A loop cysteine, directly after a proline, is the landmark of this site on the probable U2 small nuclear ribonucleoprotein A' from Strongyloidoidea. Beside it lie strands bearing small hydrophobic side chains, bordered by several arginines. The binder is an 89-residue helical minibinder. All structures here are computed, and each verdict on binding is a prediction drawn from the modeled interface, not a measurement.

Target sequence, possibly one domain of the protein: MVKLSEDIIFNGFSRINPCRQRELGLRNQTITEIADLGVTKDAYDCIDLTDNGITKIDNLPTLKNLKTLVMHDNRVRYISDDIGKKLPNLEVLMLTNNLLGELGDINPLAGCRKLRVLHLMGNPCSYNARYKLYLIYKIRSLRVLDFKMIRKKDRDDADALFKGKANLGNIKEFVKYSSMIQDVGEKIKIKTVMANIPKELEAELMLQLKNARSLTELDAIEKKLAAI

Starting binder: MSLENLDALLDGGFDNEEDEDFAYELAEIMADGGYEDQKAIRKKAEKFAKKSKIPKSLTKEQYAEIVIRQAYTISIGLRDGRLKRRRRR

Predicted complex (target, then binder):
């Protein structure tokens, strides 16, 4: 377990990338905690922390020049609420194959008012049925999600889904329900089967799924579905 | 630059298949050759921008920069195996 340190930063790979951005490469350094980035003196437009074990986007100094943060293949479960204040000009955030579990876990990114590009493929939250439209609705500046352009239709659909009063309760239930499904693979299987059952039974099992807090409880729900 | 101005600058340039296809083409070049020939990458993007319909608020050089930035983010995914190469139409 290694905390990001001045020595690691000083020995990092530094280059000018194809975007004319000064890039600091800190890939594959067994880092588990962000720290000490103040020693960069805000000199970098891009920092690449891919292939580490980082669990939180936290402990950031104010980096006014940072436009791109690359953190593919980490273990991020948490994003600090002050990320937009610390990274006021962040435009690109790459978090493919991390561990963000709930749609609410991305809410701090709404503070990144210049965030244009976000990649979250391979996070548990990406299996939520409302994943795409929630992110588009919540992060108004977003133009690219998961390597695909956001079209005007997508934004219209997001507005229609989340601006309606009838959907506020659904948003809360979808966020909670999907967090439980995405935290355990068995919940994803259960949700698929539930799409093919009578509505009365679906409502009962959905309540049981909403209240399940363990793999044991999820297995019990799966056995009930198999008896149908 | 305000978020509204940024959105206006980007809307016309990335809302069609030709621009998206070019960004992927450029990204594959970046992923295959690394970043060693950045001059050639830039010239290719500027040539594309000259023949593109772009928002009136942008110069062709600014549009080329936007395309390069998009291609770069795609190239990271391609190099790491997180995004599959496209077949050309």
């Amino acid at each position: 377990m290694v905390k990001l340190s001045e020595d690691i930063i000083f020995n990092g790979f530094s280059r000018i990338n194809p975007c004319r951005q000064r890039e600091l490469g800190l890939r594959n350094q067994t880092i588990t905690e962000i720290a000490d980035l103040g020693v960069t003196k805000d000199a970098y437009d891009c920092i690449d922390l891919t292939d580490n074990g980082i669990t939180k986007i936290d402990n950031l100094p104010t980096l006014k020049n940072l436009k791109t943060l690359v953190m593919h293949d980490n273990r991020v479960r948490y994003i600090s609420d002050d990320i937009g204040k610390k990274l006021p000009n962040l435009e690109v955030l790459m978090l493919t194959n991390n561990l963000l579990g709930e749609l609410g876990d991305i809410n701090p990114l709404a503070g990144c008012r210049k965030l244009r590009v976000l990649h979250l493929m391979g996070n548990p939250c990406s299996y939520n049925a409302r994943y795409k439209l929630y992110l588009i609705y919540k992060i108004r500046s977003l133009r690219v999600l998961d390597f695909k352009m956001i079209r005007k239709k997508d934004r219209d659909d997001a507005d229609a889904l989340f601006k309606g009063k009838a959907n506020l309760g659904n948003i809360k239930e979808f966020v909670k329900y999907s967090s439980m499904i995405q935290d355990v693979g068995e919940k994803i299987k259960i949700k698929t089967v539930m799409a093919n059952i009578p509505k009365e039974l679906e409502a009962e099992l959905m309540l049981q799924l909403k209240n399940a807090r363990s793999l044991t409880e999820l297995d019990a729900i799966e056995k009930k579905l198999a008896a149908i | 630059m305000s978020l509204e101005n940024l959105d206006a600058l980007l809307d016309g340039g990335f809302d069609n298949e030709e621009d998206e296809d070019f960004a992927y083409e450029l990204a594959e070049i970046m992923a295959d050759g690394g970043y060693e020939d950045q001059k050639a990458i830039r010239k290719k993007a500027e040539k594309f921008a000259k023949k593109s319909k772009i928002p009136k608020s942008l110069t062709k050089e600014q549009y080329a920069e936007i395309v390069i930035r998009q291609a770069y983010t795609i190239s990271i995914g391609l190099r790491d195996g997180r995004l599959k190469r496209r077949r050309r139409r």

Each step mutates the parent sequence, meaning the best design so far, and is compared with it.

## Step 1: L3V

The predicted effect of L3V is to leave target engagement comparable to that of the parent sequence. Binder L3, in the N-terminal loop, rests against target S141, whereas the shorter valine finds no lasting partner. That contact appears to contribute little, and the parent sequence stays.

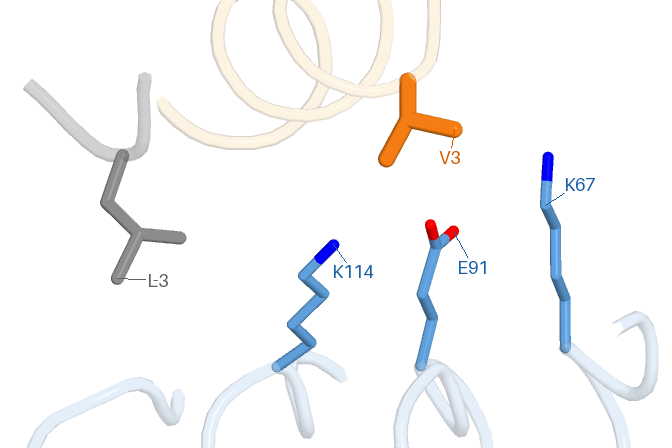
L3V near target K67, E91 and K114, with the old binder overlaid on the new pose, the old side chain in gray, the new one in orange and target residues in blue. Only one of the repeated predictions is pictured each time, with dashes for its possible hydrogen bonds; the text follows the consensus of the predictions, so the two can differ.

## Step 2: R42H/L83M

With R42H/L83M in place, the target is predicted to be engaged as well as by the parent sequence. Binder R42, in helix 3, hydrogen-bonds to the backbone of target P18 but lies against the like-charged target R20. Histidine keeps the backbone bond and adds a hydrogen bond to that arginine. In the binder's C-terminal loop, M83 meets target F147 just as leucine does. The apparent relief of charge repulsion brings the pair no net gain, and neither mutation is kept.

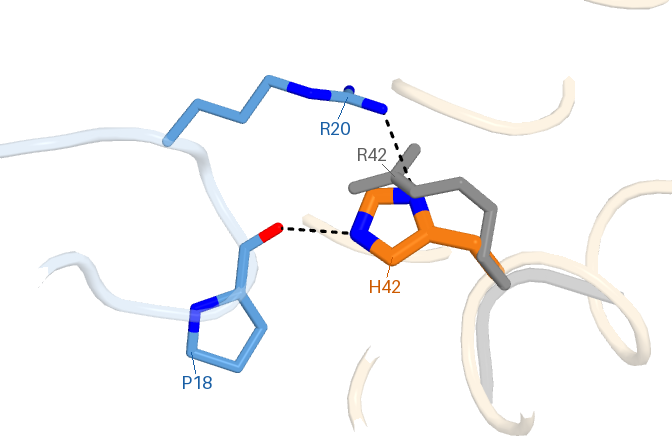
R42H with target P18 and R20, the old binder overlaid on the new pose.

## Step 3: M30R

In the M30R mutant, predicted binding is diminished. Binder M30, in helix 2, only grazes target P18, and with arginine the model cannot place the binder reliably. So slight a contact does not explain the loss, though a charge here might disturb the binder's own core. Methionine stays.

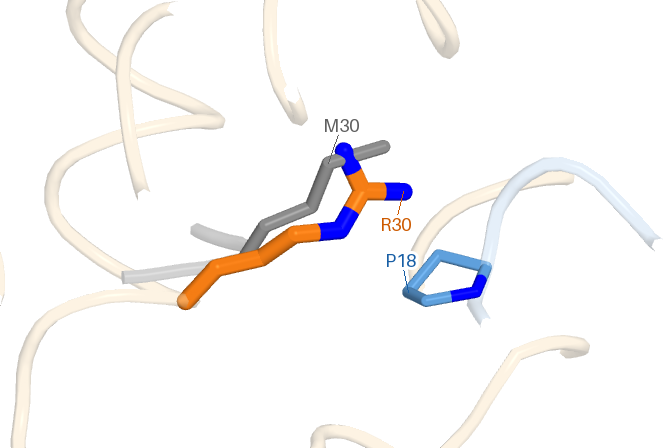
M30R beside target P18.

## Step 4: L3N

With L3N, the modeled complex seems just as tightly bound. The binder's leucine contact with target S141 gives way to an asparagine that merely brushes target K114. As with valine, the N-terminal loop seems indifferent to this side chain in its present pose. The parent sequence is unchanged.

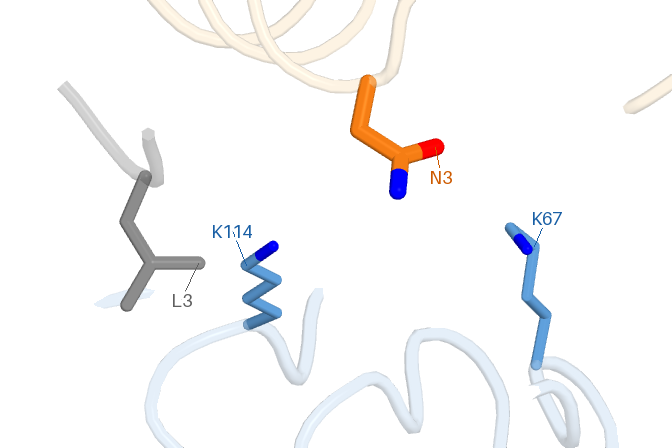
L3N near target K67 and K114, the old binder overlaid on the new pose.

## Step 5: D11E/D15N

D11E/D15N moves predicted binding neither up nor down. Binder D11, in helix 1, forms a salt bridge with target R143 that the longer glutamate fails to hold. In the following loop, binder D15 hardly reaches target M149 and R151, while N15 settles against the methionine and makes a backbone hydrogen bond to the arginine. Binder L3 also picks up target R116. Gains and losses may cancel, and the pair is set aside.

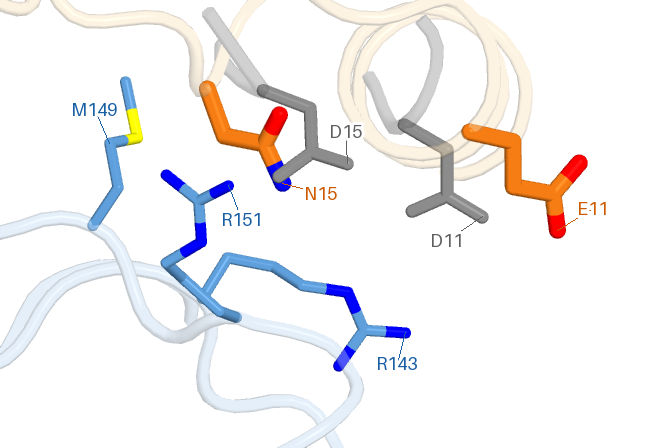
D11E/D15N with target R143, M149 and R151.

## Step 6: I68D

The effect of I68D is to reduce predicted engagement relative to the parent sequence. Binder I68, in helix 4, lies against target P18 and C19, and the aspartate variant yields no trustworthy pose. A carboxylate is costly to bury against proline and cysteine, which is a plausible cause, though there is no dependable structure to support it. Isoleucine stays.

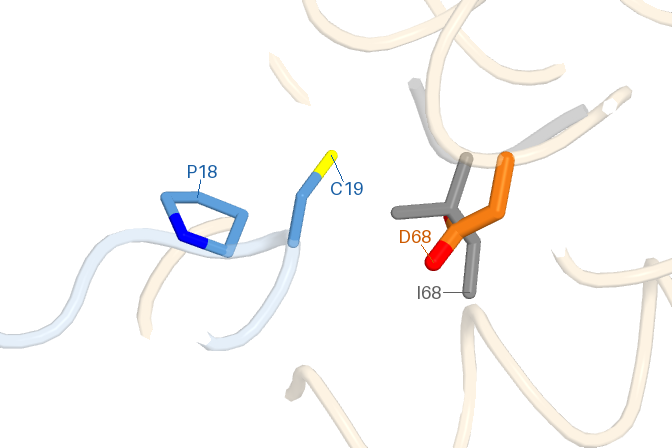
I68D beside target P18 and C19.

## Step 7: N16T/R42E

With N16T/R42E in place, the target is predicted to be engaged far better than by the parent sequence. Binder position 16, in helix 2, only skims target R151 with either side chain. In helix 3, E42 gives up the arginine's bond to the target P18 backbone but turns the repulsion with target R20 into a salt bridge, and binder Q38 now bonds to that backbone. Binder D15 also gains a backbone hydrogen bond to target R151, and binder E20 reaches target M149.

Charge reversal is the likeliest explanation. It fits step 2, where histidine offers no negative charge, but N16T is not tested alone and may share the credit. Both mutations enter the parent sequence.

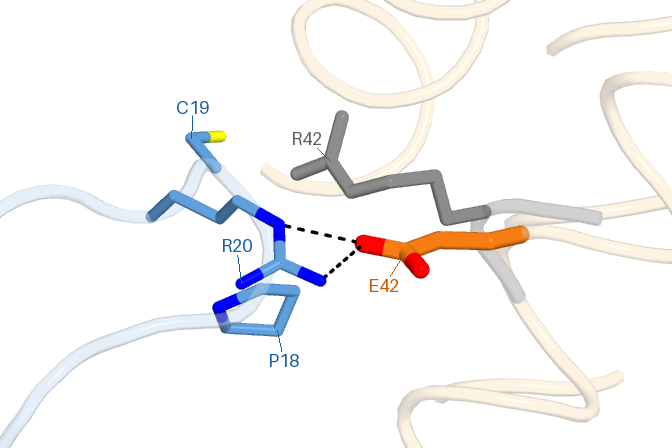
R42E with target P18, C19 and R20.

## Step 8: D19F

The D19F mutant shows enhanced predicted binding. Binder D19, in helix 2, has no consistent target partner, whereas phenylalanine lies against target M149. An aromatic ring suits methionine's flexible, sulfur-containing side chain, and probably supplies useful nonpolar contact.

The binder's N-terminal region also rearranges. Its L3 meets target R116, its L6 meets target R143, and its D7 forms a salt bridge with that same R143. In exchange, binder L10, F14 and D15 let go of target R116, M149 and R151, respectively. D19F is carried forward.

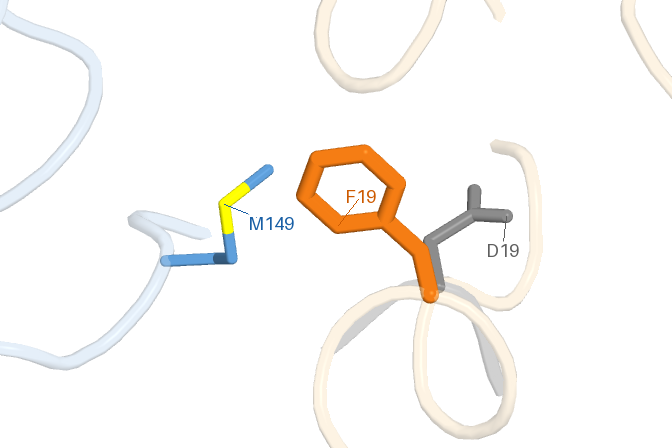
D19F beside target M149.

## Step 9: E42I/I76Q

With E42I/I76Q, the modeled complex seems more loosely bound. Binder I42 still touches target R20 but cannot form the salt bridge. In helix 4, binder I76 covers target V70 and M94; glutamine keeps the methionine, leaves the valine and hydrogen-bonds to target R27. Binder L10 and F19 also lose target M149, although binder L9 gains it.

Either the lost charge pair or the polar group on a hydrophobic patch could be responsible, and the step cannot separate them. Both mutations are dropped.

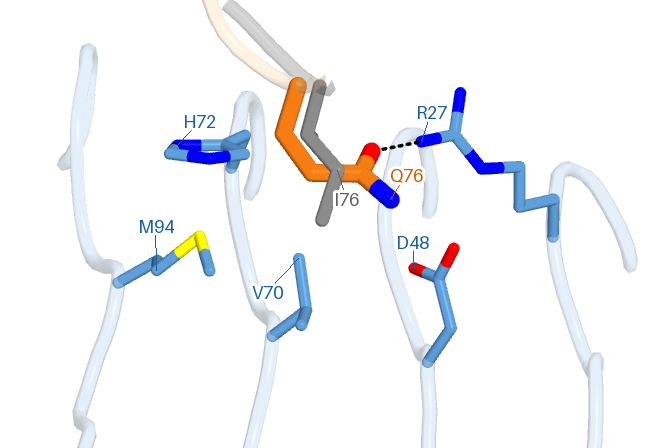
I76Q among target R27, D48, V70, H72 and M94.

## Step 10: E4V/E20R

For E4V/E20R, the direction of predicted binding is steeply downward. Binder E4, in helix 1, touches target R116, and valine loses that contact. Binder E20, in helix 2, lies against target M149, while arginine here leaves the methionine and brings a positive charge close to target R151. Together the mutations remove acids from an arginine-rich edge of the site and add a base. Electrostatic mismatch is a reasonable inference, though neither mutation is isolated. The parent sequence keeps both glutamates.

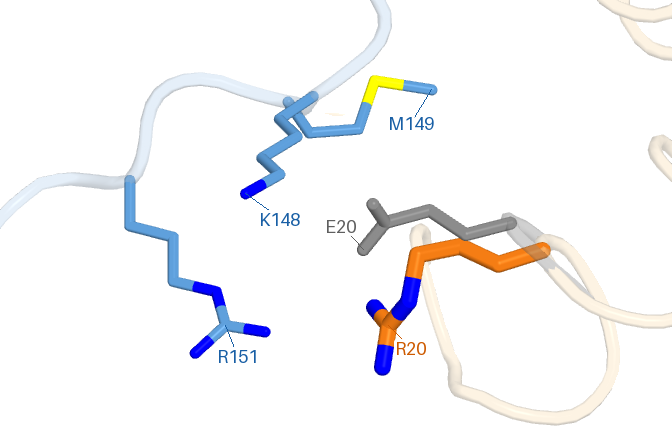
E20R near target K148, M149 and R151.

## Step 11: D80Y/L83I

The predicted effect of D80Y/L83I on engagement is negligible. Binder D80, in helix 4, forms a salt bridge with target R27. Tyrosine replaces this with a hydrogen bond and spreads over target R27, T50 and H72, while binder R82 loses its contact with that histidine. Binder I83 meets target F147, as leucine and methionine do. Broader packing may compensate for the lost charge pair, but the parent sequence is retained.

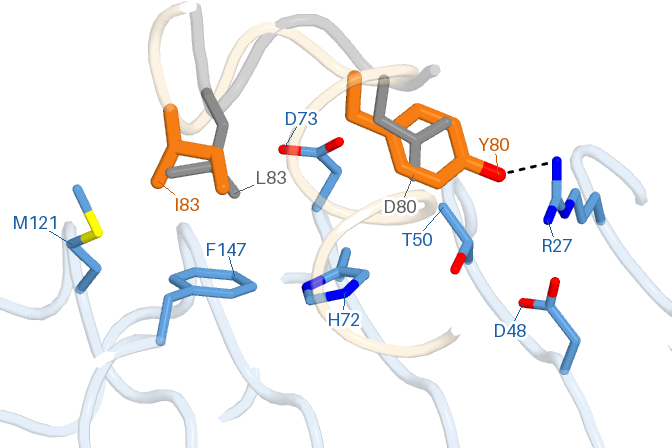
D80Y/L83I with target R27, T50, H72, F147 and their neighbors.

## Step 12: R69F

With R69F in place, the target is predicted to be engaged less well than by the parent sequence. Binder R69, in helix 4, both lies against target C19 and forms a salt bridge with target E91. Phenylalanine keeps the cysteine and adds target V92 and V117, but cannot pair with the glutamate. Along the same helix, binder I68 loses target C19 and binder I76 loses target V70. The new hydrophobic contact apparently does not repay the lost salt bridge and disturbed packing, so arginine stays.

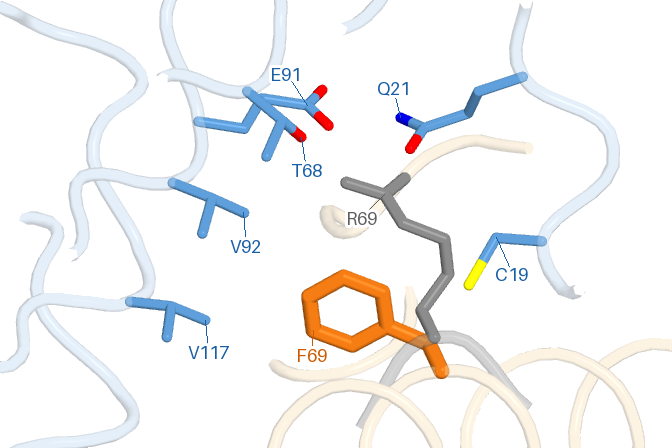
R69F with target C19, E91, V92, V117 and their neighbors.

## Step 13: Y35F/I74T

In the Y35F/I74T mutant, predicted binding is enhanced. Binder Y35, in the loop before helix 3, touches target R15 and P18, whereas phenylalanine holds no persistent contact. In helix 4, binder I74 only grazes target F147, and the smaller threonine rests properly against it. Binder E20 and Q38 gain hydrogen bonds to the backbones of target M149 and P18, respectively, although binder R82 comes near the like-charged target R27.

The binder may simply seat better, but the contacts do not reveal which mutation is responsible. Both join the parent sequence.

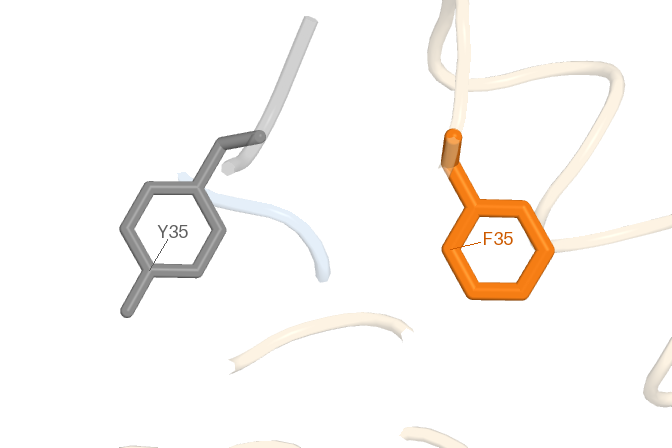
Y35F with the old binder overlaid on the new pose and no target residue close enough to draw.

## Step 14: L10F

With L10F, the modeled complex seems as tightly bound as before. Binder L10, in helix 1, touches target R143 and M149. The larger ring keeps the arginine but trades the methionine for target I150 and R155. The exchange appears to be even, and leucine stays.

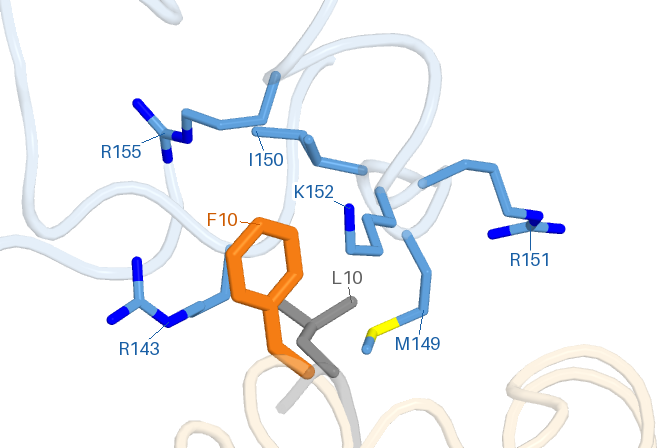
L10F with target R143, M149, I150, R155 and their neighbors.

## Step 15: L3T/Q38F

L3T/Q38F sends predicted binding sharply downward. Binder L3 now lies against target E91 and R116 and makes a backbone hydrogen bond to the glutamate; threonine keeps the packing without the bond. In helix 3, binder Q38 hydrogen-bonds to the target P18 backbone and touches target P18 and R20. Phenylalanine extends the contact to target I16 and N17, but its ring cannot donate that bond.

Binder I41 also loses target P18, and binder T16 and E20 lose interactions with target M149. Lost hydrogen bonds and crowding at the proline loop may both contribute. Neither mutation is kept.

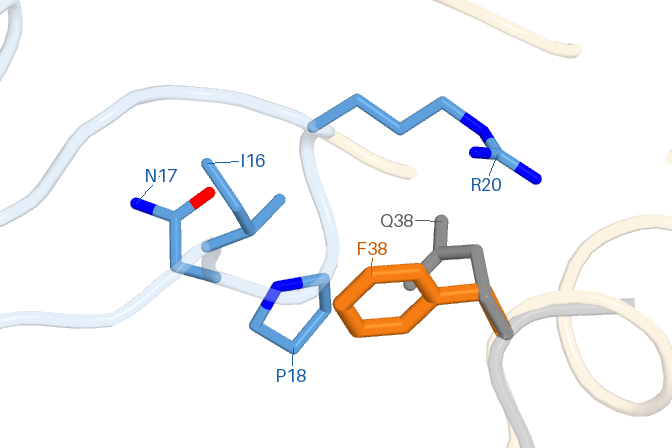
Q38F with target I16, N17, P18 and R20.

## Step 16: L3T/L10F

The effect of L3T/L10F is a reduction in predicted engagement. Binder T3 retains the packing against target E91 and R116 and the backbone bond to the glutamate, and adds a further hydrogen bond to it. Binder F10 again leaves target M149, touching target R143, I150, R151 and R155.

Since L10F alone is neutral, suspicion falls on L3T or the combination, although the contacts do not explain the loss. Position 3 may matter more now than in steps 1 and 4, when it sat elsewhere on the target. The steeper fall in step 15 also suggests that Q38F carries a cost of its own. The parent sequence stands.

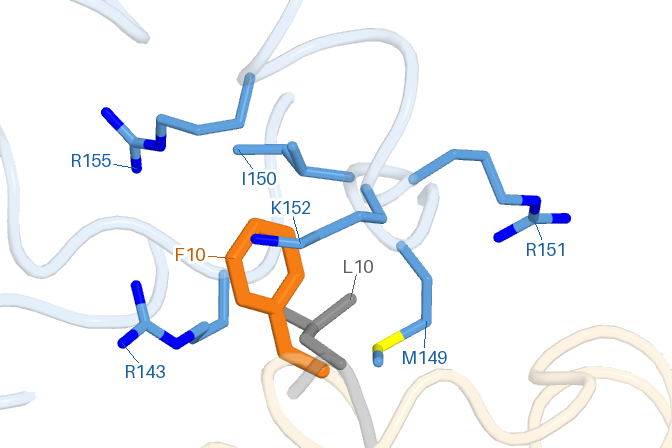
L10F with target R143, M149, I150, R151, K152 and R155.

## Step 17: T73Q

With T73Q in place, the target is predicted to be engaged far worse than by the parent sequence. Binder T73, in helix 4, sits on target V92 and M94. Glutamine touches both and reaches target V117, placing a longer side chain and a polar amide on a nonpolar surface. Across the interface, binder Q38 loses target R20 and binder I41 loses target P18, while binder F35 gains the proline. This suggests that the extra length shifts the whole binder. Threonine stays.

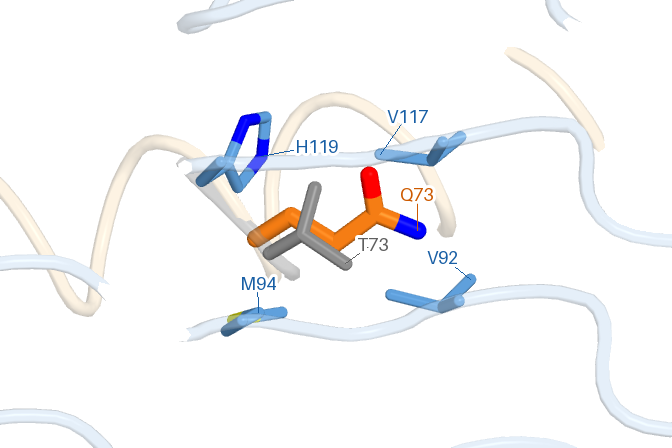
T73Q among target V92, M94, V117 and H119.

## What the target wants

The best design comes from step 13 and carries N16T/D19F/Y35F/R42E/I74T. Its modeled interface is confident, and it is predicted to bind far better than the starting binder.

Final binder: MSLENLDALLDGGFDTEEFEDFAYELAEIMADGGFEDQKAIEKKAEKFAKKSKIPKSLTKEQYAEIVIRQAYTTSIGLRDGRLKRRRRR

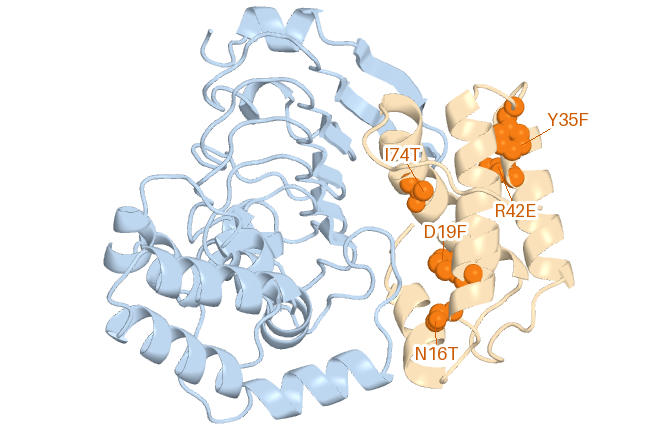
The final complex, with the target in pale blue, the binder in pale orange and the side chains that differ from the start as orange spheres.

The predictions favor a closely fitted helix 4 across the target's strands and proline-cysteine loop. On the binder, that means a hydrophobic residue at 68 against target C19, a compact one at 73 on target V92 and M94, and probably a hydrophobic one at 76 on target V70. Binder R69 is preferred to an aromatic residue, likely because it also pairs with target E91. Binder Y72 hydrogen-bonds to target R15 and E23, and binder R82 pairs with target D51 and D73, but neither is tested by mutation.

Around this center, the predictions favor acids facing the target's arginines, notably binder E42 opposite target R20 and binder E20 opposite target R151, though that evidence comes from paired mutations. They also favor phenylalanine at binder position 19 against target M149, and appear to prefer a hydrogen-bond donor at 38 for the target P18 backbone. Binder positions 10, 80 and 83 look more tolerant, while L3 and M30 are best left in place.

The changes to avoid, by these models, are positive charge facing the target's arginines, charged or long polar side chains on its hydrophobic center, and aromatic rings that add contact at the expense of a well-placed polar interaction at binder position 38 or 69.